# A Nanobody on the Strand Edge of a Shewanella N-Acetyltransferase

The target is an N-acetyltransferase from Shewanella, shown as a sequence that may be only one domain of the protein. Enzymes of this family transfer an acetyl group from acetyl-coenzyme A to an amine. The binder is a nanobody, a single antibody domain that usually binds through three loops, CDR1 to CDR3. Structures and outcomes alike were computed, not measured: every effect reported here rests on how a structure prediction model scored the interface.

Target sequence: MSSIQTQSKPYLFITINDDQVDFTSTFVPDNLRGQGFAEKLVRYGLSWAKAANLEVKASCWYVQKFL

Starting binder sequence: QVQLVESGGGLVQAGGSLRLSCAASGRTDSINYMGWFRQAQGKEREFVATILVDVGILYYTNSVKGRFTISRDDATNTVYLQMNSLKPEDTAIYYCAANVASEGPRVNRPYRYNYWGQGTQVTVSS

In silico complex, binder last:
Amino acid sequence: MSSIQTQSKPYLFITINDDQVDFTSTFVPDNLRGQGFAEKLVRYGLSWAKAANLEVKASCWYVQKFL
Amino acid sequence: QVQLVESGGGLVQAGGSLRLSCAASGRTDSINYMGWFRQAQGKEREFVATILVDVGILYYTNSVKGRFTISRDDATNTVYLQMNSLKPEDTAIYYCAANVASEGPRVNRPYRYNYWGQGTQVTVSS
Repeated sequence: MSSIQTQSKPYLFITINDDQVDFTSTFVPDNLRGQGFAEKLVRYGLSWAKAANLEVKASCWYVQKFL
Repeated sequence: QVQLVESGGGLVQAGGSLRLSCAASGRTDSINYMGWFRQAQGKEREFVATILVDVGILYYTNSVKGRFTISRDDATNTVYLQMNSLKPEDTAIYYCAANVASEGPRVNRPYRYNYWGQGTQVTVSS
């Protein structure tokens, strides 16, 4: 019973399997929406994956917009 | 110097839940990321989950996706691993680990972690 919706902070979820990563979901609390937090997290995560030379998959529809 | 102390392990039936805690003390302001590894008898230590401190990015190994949740309490420098829907193959010693040297990109590699706890046993019976 994980409730991301009750958390007070934005979160980006990534799964790792060897040299591949999957950006699986992005969460922003309702009171923090509209401030660019999701975009900042996604761009940070993608920069991290690029630096690590990892193959990126995006199950999260929001992350797909940045690929 | 950083010290890590795990707690919360135990015996649980398959399908059950456990919550692991890892309290960090010492020079905790130098921690870049903290997470969990596990080692089953006769197997190599494997990555479970890591959280980037101060950045809301959560990393998981594929086999625990949807069942395990890593979180951090900002005030206490304590990291938690909520383990739901436990399976016998989750049986292992779970180790807390912390990186303080530099943010390396391969958070799923044990060599990236400078400090390790003593481990807490999780046993899942069928």

Residues are numbered sequentially along each chain, not by an antibody scheme.

In the starting model, the binder's CDR2 lay along the target strand from Tyr11 to Ile16. Gly56, Leu58 and Tyr60 paired with it backbone to backbone, while Ile57 and Tyr59 packed against its side chains and the nearby helix residues Tyr44 and Trp48. CDR3 covered Trp48, Ala52 and Leu54, and its Arg106 formed a salt bridge with the target's Asp19. This design was the first baseline.

## Trial 1: aspartate 54 to arginine, tyrosine 111 to glutamate

Asp54 in CDR2 and Tyr111 in CDR3 had no steady contact with the target. The double variant was annotated as affinity-preserving, a prediction that left the baseline unchanged. Neither new side chain found a steady contact either, which probably explains why even these changes of charge mattered little.

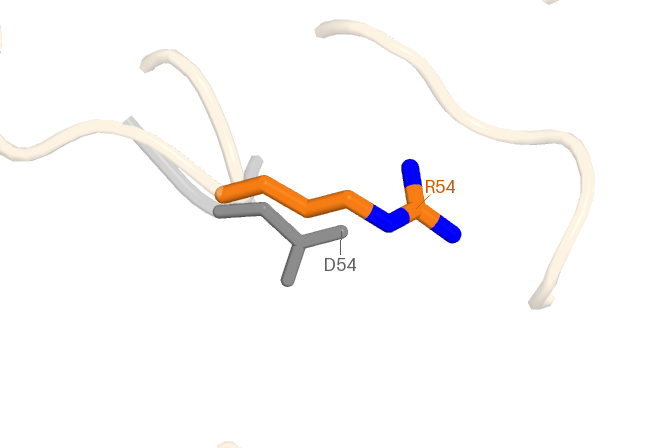
Close-up of aspartate 54 to arginine, with the old side chain in gray and the new one in orange; no target residue is near enough to be drawn. The close-ups each come from a single predicted structure, whose polar contacts are dashed; only those that persist from model to model count as bonds in the text.

## Trial 2: isoleucine 57 to aspartate

Ile57, in the middle of CDR2, packed on the target's Leu12, Ile14 and Tyr44. With aspartate there, the complex was predicted to be far less stable, and the mutation was dropped. The model gave no reliable bound arrangement, so the new contacts are unknown. A charged side chain is probably a poor match for such a greasy pocket.

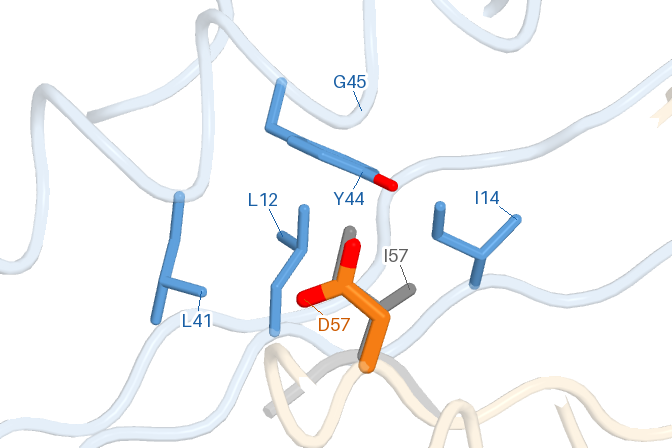
Close-up of isoleucine 57 to aspartate, laid onto the earlier design's pose, with target residues Leu12, Ile14, Leu41, Tyr44 and Gly45.

## Trial 3: isoleucine 57 to leucine, glutamate 103 to leucine, valine 107 to threonine

Ile57 was changed again, this time to another hydrophobic residue. In CDR3, Glu103 had no steady contact and Val107 only grazed Ile16 and Trp48. Following the three mutations, binding was predicted to be greatly reduced, and the baseline stood. Again no dependable complex emerged. Leucine is as greasy as isoleucine, so polarity at position 57 cannot be the reason, and the trial does not show which mutation did the harm.

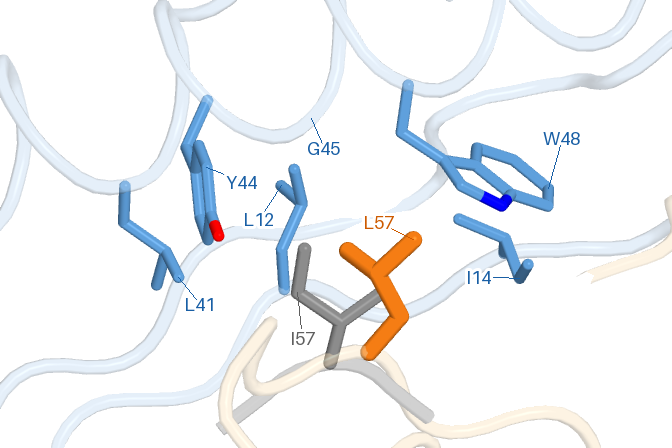
Close-up of isoleucine 57 to leucine, with target residues Leu12, Ile14, Leu41, Tyr44, Gly45 and Trp48.

## Trial 4: glutamate 103 to tryptophan, asparagine 108 to serine

Both positions lie in CDR3. Glu103 touched nothing steadily, while Asn108 packed on the target's Ile16. The predicted binding outlook was strongly negative, and neither mutation was kept. The binding mode could not be modelled with confidence. Serine's smaller size may have cost contact with Ile16, but the bulky tryptophan may equally be to blame.

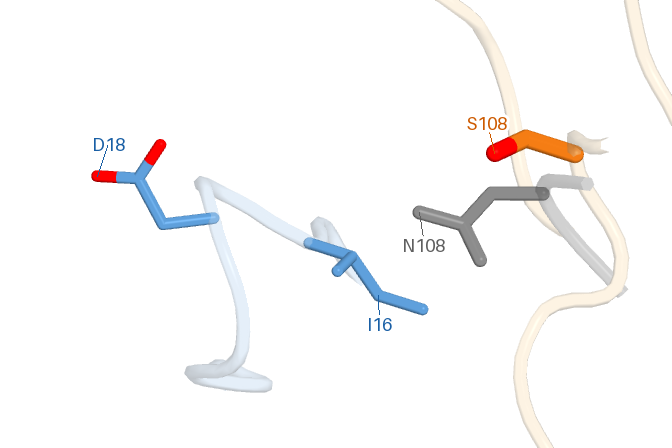
Close-up of asparagine 108 to serine, with target residues Ile16 and Asp18.

## Trial 5: leucine 58 to glutamate, proline 105 to isoleucine, arginine 106 to asparagine

Leu58 in CDR2 packed on Tyr11 and Phe13 and paired through its backbone with Leu12 and Ile14. In CDR3, Pro105 packed on Trp48 and Ala52 and made a backbone hydrogen bond to Trp48. Arg106 bridged to Asp19, packed on Leu54 and hydrogen-bonded to the backbone of Ala52. Swapping in all three was predicted to leave the binder much weaker, so the baseline stayed. No trustworthy pose was obtained. A charge beside Tyr11 and Phe13 is one plausible cause, though the three effects cannot be separated.

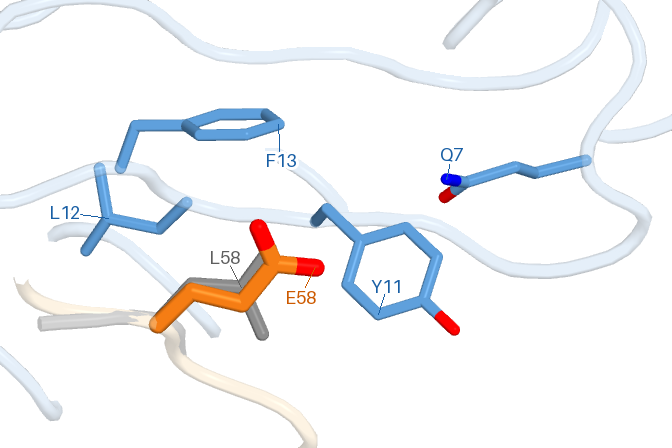
Close-up of leucine 58 to glutamate, laid onto the earlier design's pose, with target residues Gln7, Tyr11, Leu12 and Phe13.

## Trial 6: arginine 112 to glutamate

Arg112, near the end of CDR3, had no steady contact with the target. The variant looked like a better binder than the running best, by prediction, and became the new baseline. Glu112 made no steady contact either, and Tyr60 of the binder even lost its packing on Phe13. The contacts therefore do not explain the gain.

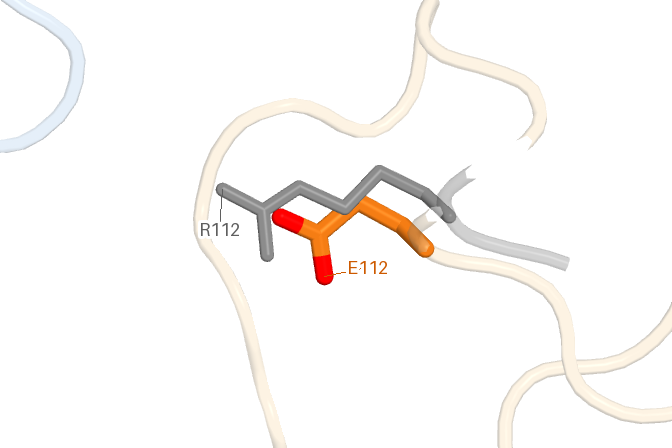
Close-up of arginine 112 to glutamate; no target residue is near enough to be drawn.

## Trial 7: tyrosine 59 to threonine, arginine 106 to glutamate

Tyr59 in CDR2 packed on Ile14, Ile16 and Trp48, and Arg106 held Asp19, Leu54 and the backbone of Ala52. The pair was annotated as affinity-lowering, again a prediction, and was not adopted. Thr59 kept the two isoleucines but lost Trp48, and Glu106 had no steady contact. Threonine's small size and glutamate's negative charge near Asp19 may both have contributed.

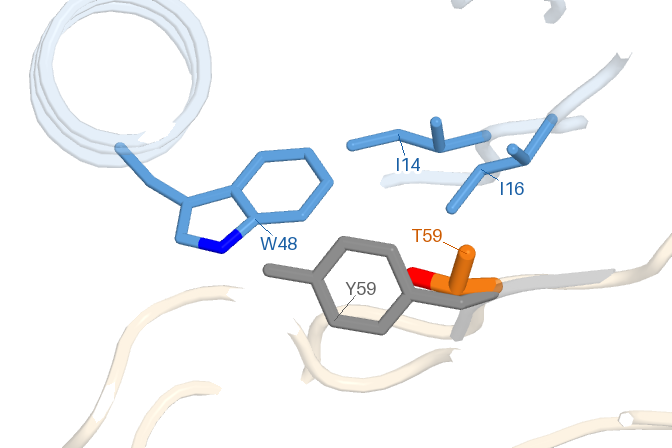
Close-up of tyrosine 59 to threonine, with target residues Ile14, Ile16 and Trp48.

## Trial 8: aspartate 54 to asparagine, asparagine 99 to isoleucine

Neither Asp54 in CDR2 nor Asn99 in CDR3 had a steady contact. With both mutations the complex was predicted to be more stable, and both joined the baseline. The new side chains also touched nothing steadily. Elsewhere, the side chain of Arg106 gained a hydrogen bond to the backbone of Asn53 and Val107 packed on Trp48, while Pro105 lost its packing on Ala52. These small shifts may account for the gain, but the two mutations were not tested apart.

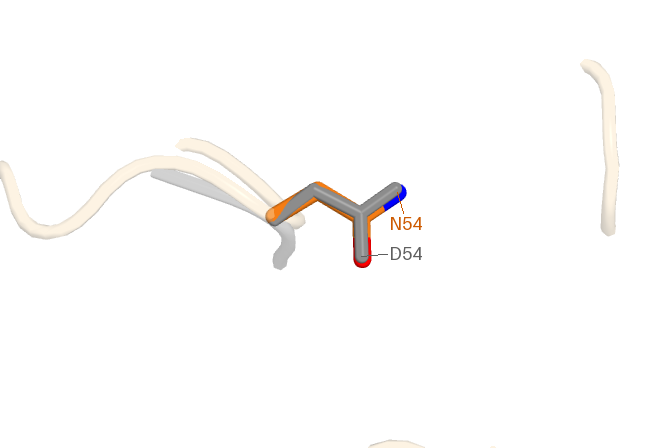
Close-up of aspartate 54 to asparagine; no target residue is near enough to be drawn.

## Trial 9: leucine 58 to phenylalanine

Leu58 still packed on Tyr11 and Phe13 and paired with the backbone of Leu12 and Ile14. Following the swap to phenylalanine, binding was predicted to be essentially unaltered, and leucine was retained. Phe58 reproduced every one of those contacts, presumably because it too is hydrophobic.

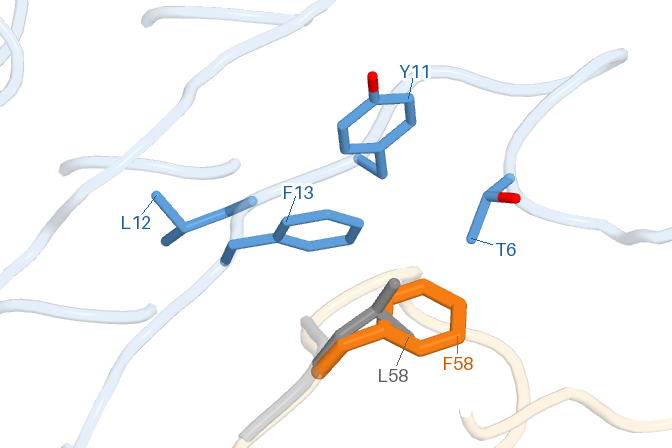
Close-up of leucine 58 to phenylalanine, with target residues Thr6, Tyr11, Leu12 and Phe13.

## Trial 10: leucine 58 to phenylalanine, arginine 106 to histidine

The same CDR2 mutation returned, now joined by one at Arg106, which bridged to Asp19 and hydrogen-bonded to the backbone of Ala52 and Asn53. The predicted binding outlook was negative, and the baseline held. Phe58 kept its contacts and added Thr6, but His106 only packed on Ala52. Asn108 lost its hydrogen bond to the backbone of Asp18, and Arg109 its salt bridge with Asp19; new contacts from Asn62 to Thr15, Ile16 and Asn17 did not make up for this. Since phenylalanine alone was nearly neutral, histidine's lost polar contacts are the likelier cause.

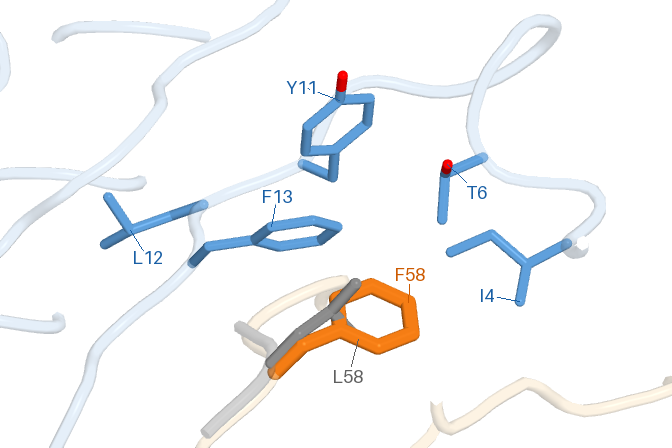
Close-up of leucine 58 to phenylalanine in the double variant, with target residues Ile4, Thr6, Tyr11, Leu12 and Phe13.

## Trial 11: leucine 58 to isoleucine, valine 107 to isoleucine, arginine 109 to valine

Leu58 held its usual place on the strand, Val107 packed on Trp48, and Arg109 in CDR3 formed a salt bridge with Asp19. Swapping in the three was predicted to leave a much weaker binder, and none was carried forward. Ile58 preserved the old contacts and Ile107 added Ile16, but Val109 had no steady contact. Losing the charge pair with Asp19 is the most visible deficit, though the trial does not isolate it.

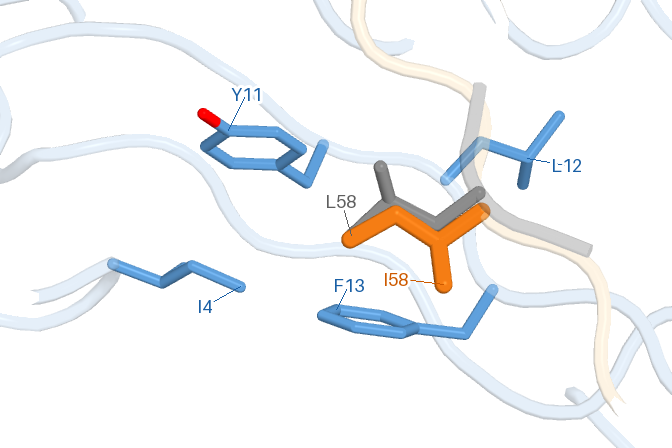
Close-up of leucine 58 to isoleucine, with target residues Ile4, Tyr11, Leu12 and Phe13.

## Trial 12: glycine 56 to leucine, glycine 104 to asparagine, arginine 106 to asparagine

Gly56 in CDR2 paired with the backbone of Leu12. Gly104 in CDR3 brushed Trp48, Ala51 and Ala52, and Arg106 kept its polar contacts with Asp19, Ala52 and Asn53. The triple variant looked like a far worse binder than the running best, by prediction, and was rejected. Leu56 kept the backbone pairing and packed on Lys9 and Tyr11, Asn104 packed on Ala51, and Asn106 merely packed on Ala52. Asn62 gained backbone pairing with Ile16. Crowding where two glycines had been is a possible reason, but the loss cannot be divided among the three.

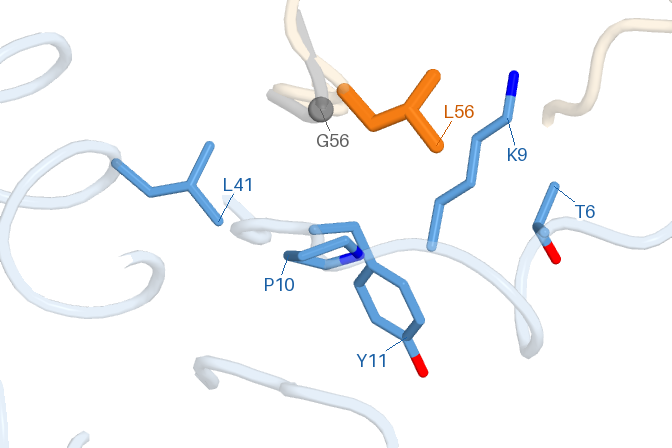
Close-up of glycine 56 to leucine, with target residues Thr6, Lys9, Pro10, Tyr11 and Leu41.

## Trial 13: tyrosine 33 to phenylalanine, glycine 104 to phenylalanine, proline 105 to tryptophan

Tyr33 in CDR1 grazed Trp48, Gly104 lay close to the same helix, and Pro105 made a backbone hydrogen bond to Trp48. The variant was annotated as strongly affinity-lowering, a prediction that left the baseline in place. Phe104 packed on Trp48 and Trp105 on Ala52, while Phe33 touched nothing steadily. The whole pose shifted: Tyr60 lost its backbone pairing with Ile14 and Ile16, and Tyr59 exchanged Trp48 for Thr15 and the backbone of Ile16. Two bulky aromatics in CDR3 may have pushed the binder out of place.

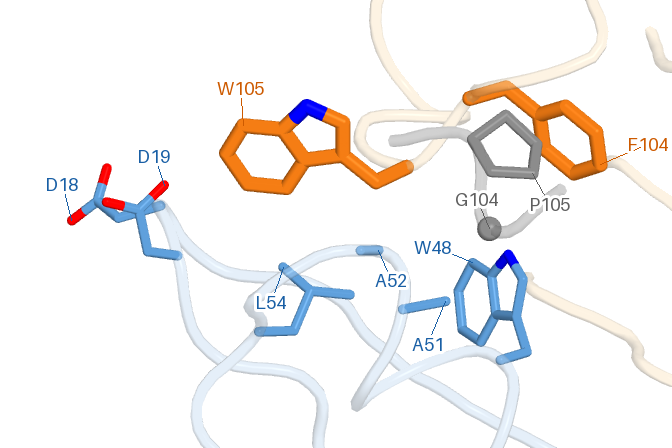
Close-up of proline 105 to tryptophan and glycine 104 to phenylalanine, with target residues Asp18, Asp19, Trp48, Ala51, Ala52 and Leu54.

## Trial 14: proline 105 to arginine

Pro105 was now tested alone; its one steady contact was the backbone hydrogen bond to Trp48. With arginine the complex was predicted to be about as stable as before, and proline stayed. Arg105 kept that bond and packed on Ala51 and Ala52. Phe47 of the binder gained Ile16, while Val107 lost Trp48. The key bond comes from the backbone, which may be why the side chain could change so freely.

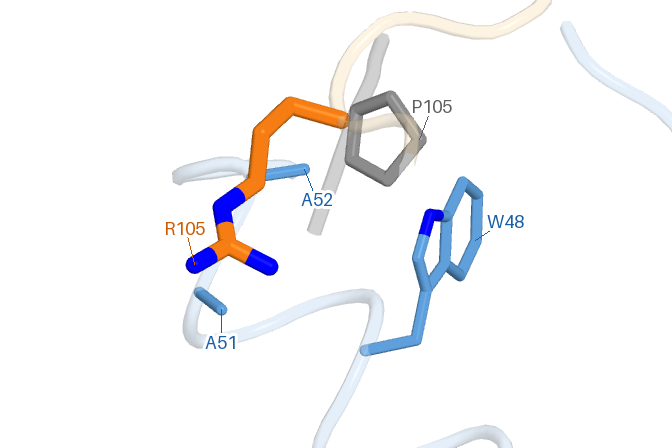
Close-up of proline 105 to arginine, with target residues Trp48, Ala51 and Ala52.

## Trial 15: leucine 52 to aspartate, arginine 106 to glutamine, asparagine 108 to histidine

Leu52 in CDR2 packed on Tyr44. Arg106 bridged to Asp19 and hydrogen-bonded to the backbone of Ala52 and Asn53, and Asn108 packed on Ile16 and hydrogen-bonded to the backbone of Asp18. Following the three mutations, binding was predicted to be enhanced, and all three entered the baseline. Asp52 barely reached Tyr44. Gln106 gave up the salt bridge but kept the bond to Ala52 and packed on Leu54. His108 kept its bond to Asp18 and packed on Ile16, Asp18 and Leu54. Val55 gained Leu41, while Asp74 lost its salt bridge with Lys9 and Val107 its packing on Trp48. Histidine's larger ring may have helped, but the gain belongs to the trio.

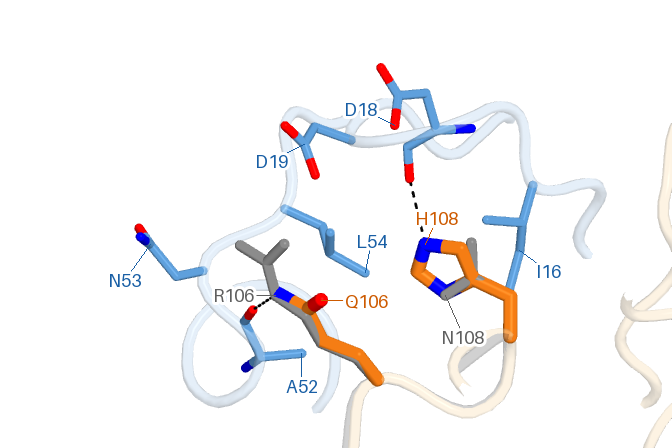
Close-up of arginine 106 to glutamine and asparagine 108 to histidine, with target residues Ile16, Asp18, Asp19, Ala52, Asn53 and Leu54.

## Trial 16: tyrosine 59 to arginine

Tyr59 packed on Ile14, Ile16 and Trp48. With arginine in its place, the predicted binding outlook was negative, and tyrosine was kept. Arg59 touched the same three residues, and Phe47 and Asn62 gained contacts with Ile16 and Asn17. However, His108 lost its hydrogen bond to the backbone of Asp18, and Arg109 its salt bridge with Asp18. A positive charge is probably less at home than an aromatic ring among these hydrophobic residues.

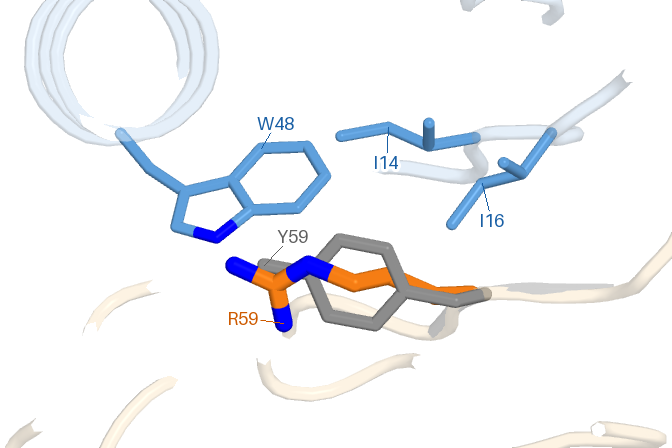
Close-up of tyrosine 59 to arginine, with target residues Ile14, Ile16 and Trp48.

## Trial 17: histidine 108 to arginine

His108 packed on Ile16, Asp18 and Leu54 and hydrogen-bonded to the backbone of Asp18. Swapping in arginine was predicted to leave the binder much weaker, and histidine remained. Arg108 kept everything except Leu54. Gln106, Val107 and Asn62 gained contacts with Ala52, Trp48 and Ile16, but Val55 lost Leu41 and Arg109 lost its salt bridge with Asp18. Two neighboring arginines may compete for, or repel each other around, the same acidic patch, though the contacts alone hardly explain so large a drop.

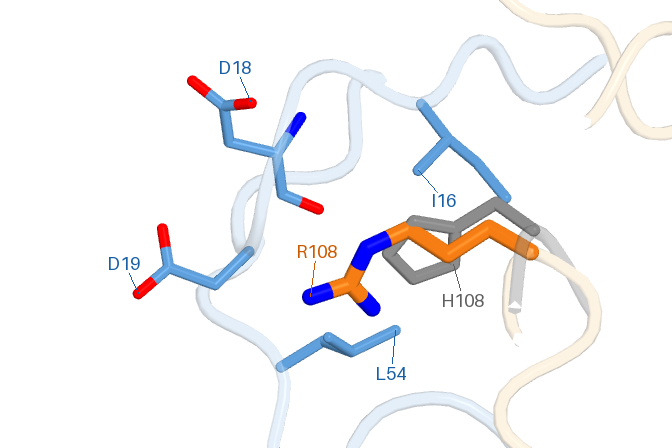
Close-up of histidine 108 to arginine, with target residues Ile16, Asp18, Asp19 and Leu54.

## The best design

The best design was the baseline set in trial 15. It carries aspartate 52, asparagine 54, isoleucine 99, glutamine 106, histidine 108 and glutamate 112, and was predicted to be far better than the starting design.

Final binder sequence: QVQLVESGGGLVQAGGSLRLSCAASGRTDSINYMGWFRQAQGKEREFVATIDVNVGILYYTNSVKGRFTISRDDATNTVYLQMNSLKPEDTAIYYCAAIVASEGPQVHRPYEYNYWGQGTQVTVSS

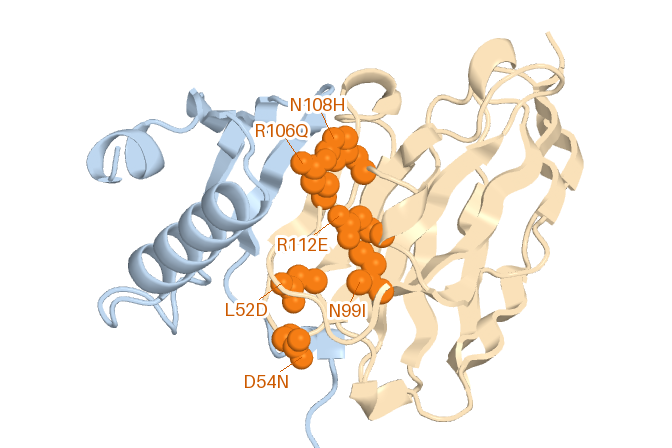
The whole final complex, with the target in pale blue, the binder in pale orange, and the side chains that differ from the start as orange spheres.

## What this target wants from a binder

The predictions favor a CDR2 that pairs with the target strand through the backbone of residues 56, 58 and 60 while burying hydrophobic side chains. Position 57 calls for isoleucine: aspartate alone was very costly, and leucine was never tested alone. Position 58 accepts leucine or phenylalanine, and glutamate there is suspect. Position 59 favors tyrosine, since arginine alone did worse and threonine fared poorly in company.

In CDR3, position 106 seems to need a side chain that hydrogen-bonds to the backbone of Ala52. Arginine and glutamine both did so in favorable designs, whereas glutamate, histidine and asparagine lost that bond in poorer ones. Position 108 suits histidine, and arginine there is best avoided. Arg109 appears valuable opposite Asp18 and Asp19, though its replacement was tested only alongside other mutations. Position 105 tolerates arginine, because its backbone makes the main contact. Bulk at glycines 56 and 104 is a risk, but an unisolated one.

Finally, positions away from the interface still deserve attention. Glutamate 112 improved the prediction without touching the target, and so did asparagine 54 and isoleucine 99 together, for reasons the contacts do not settle.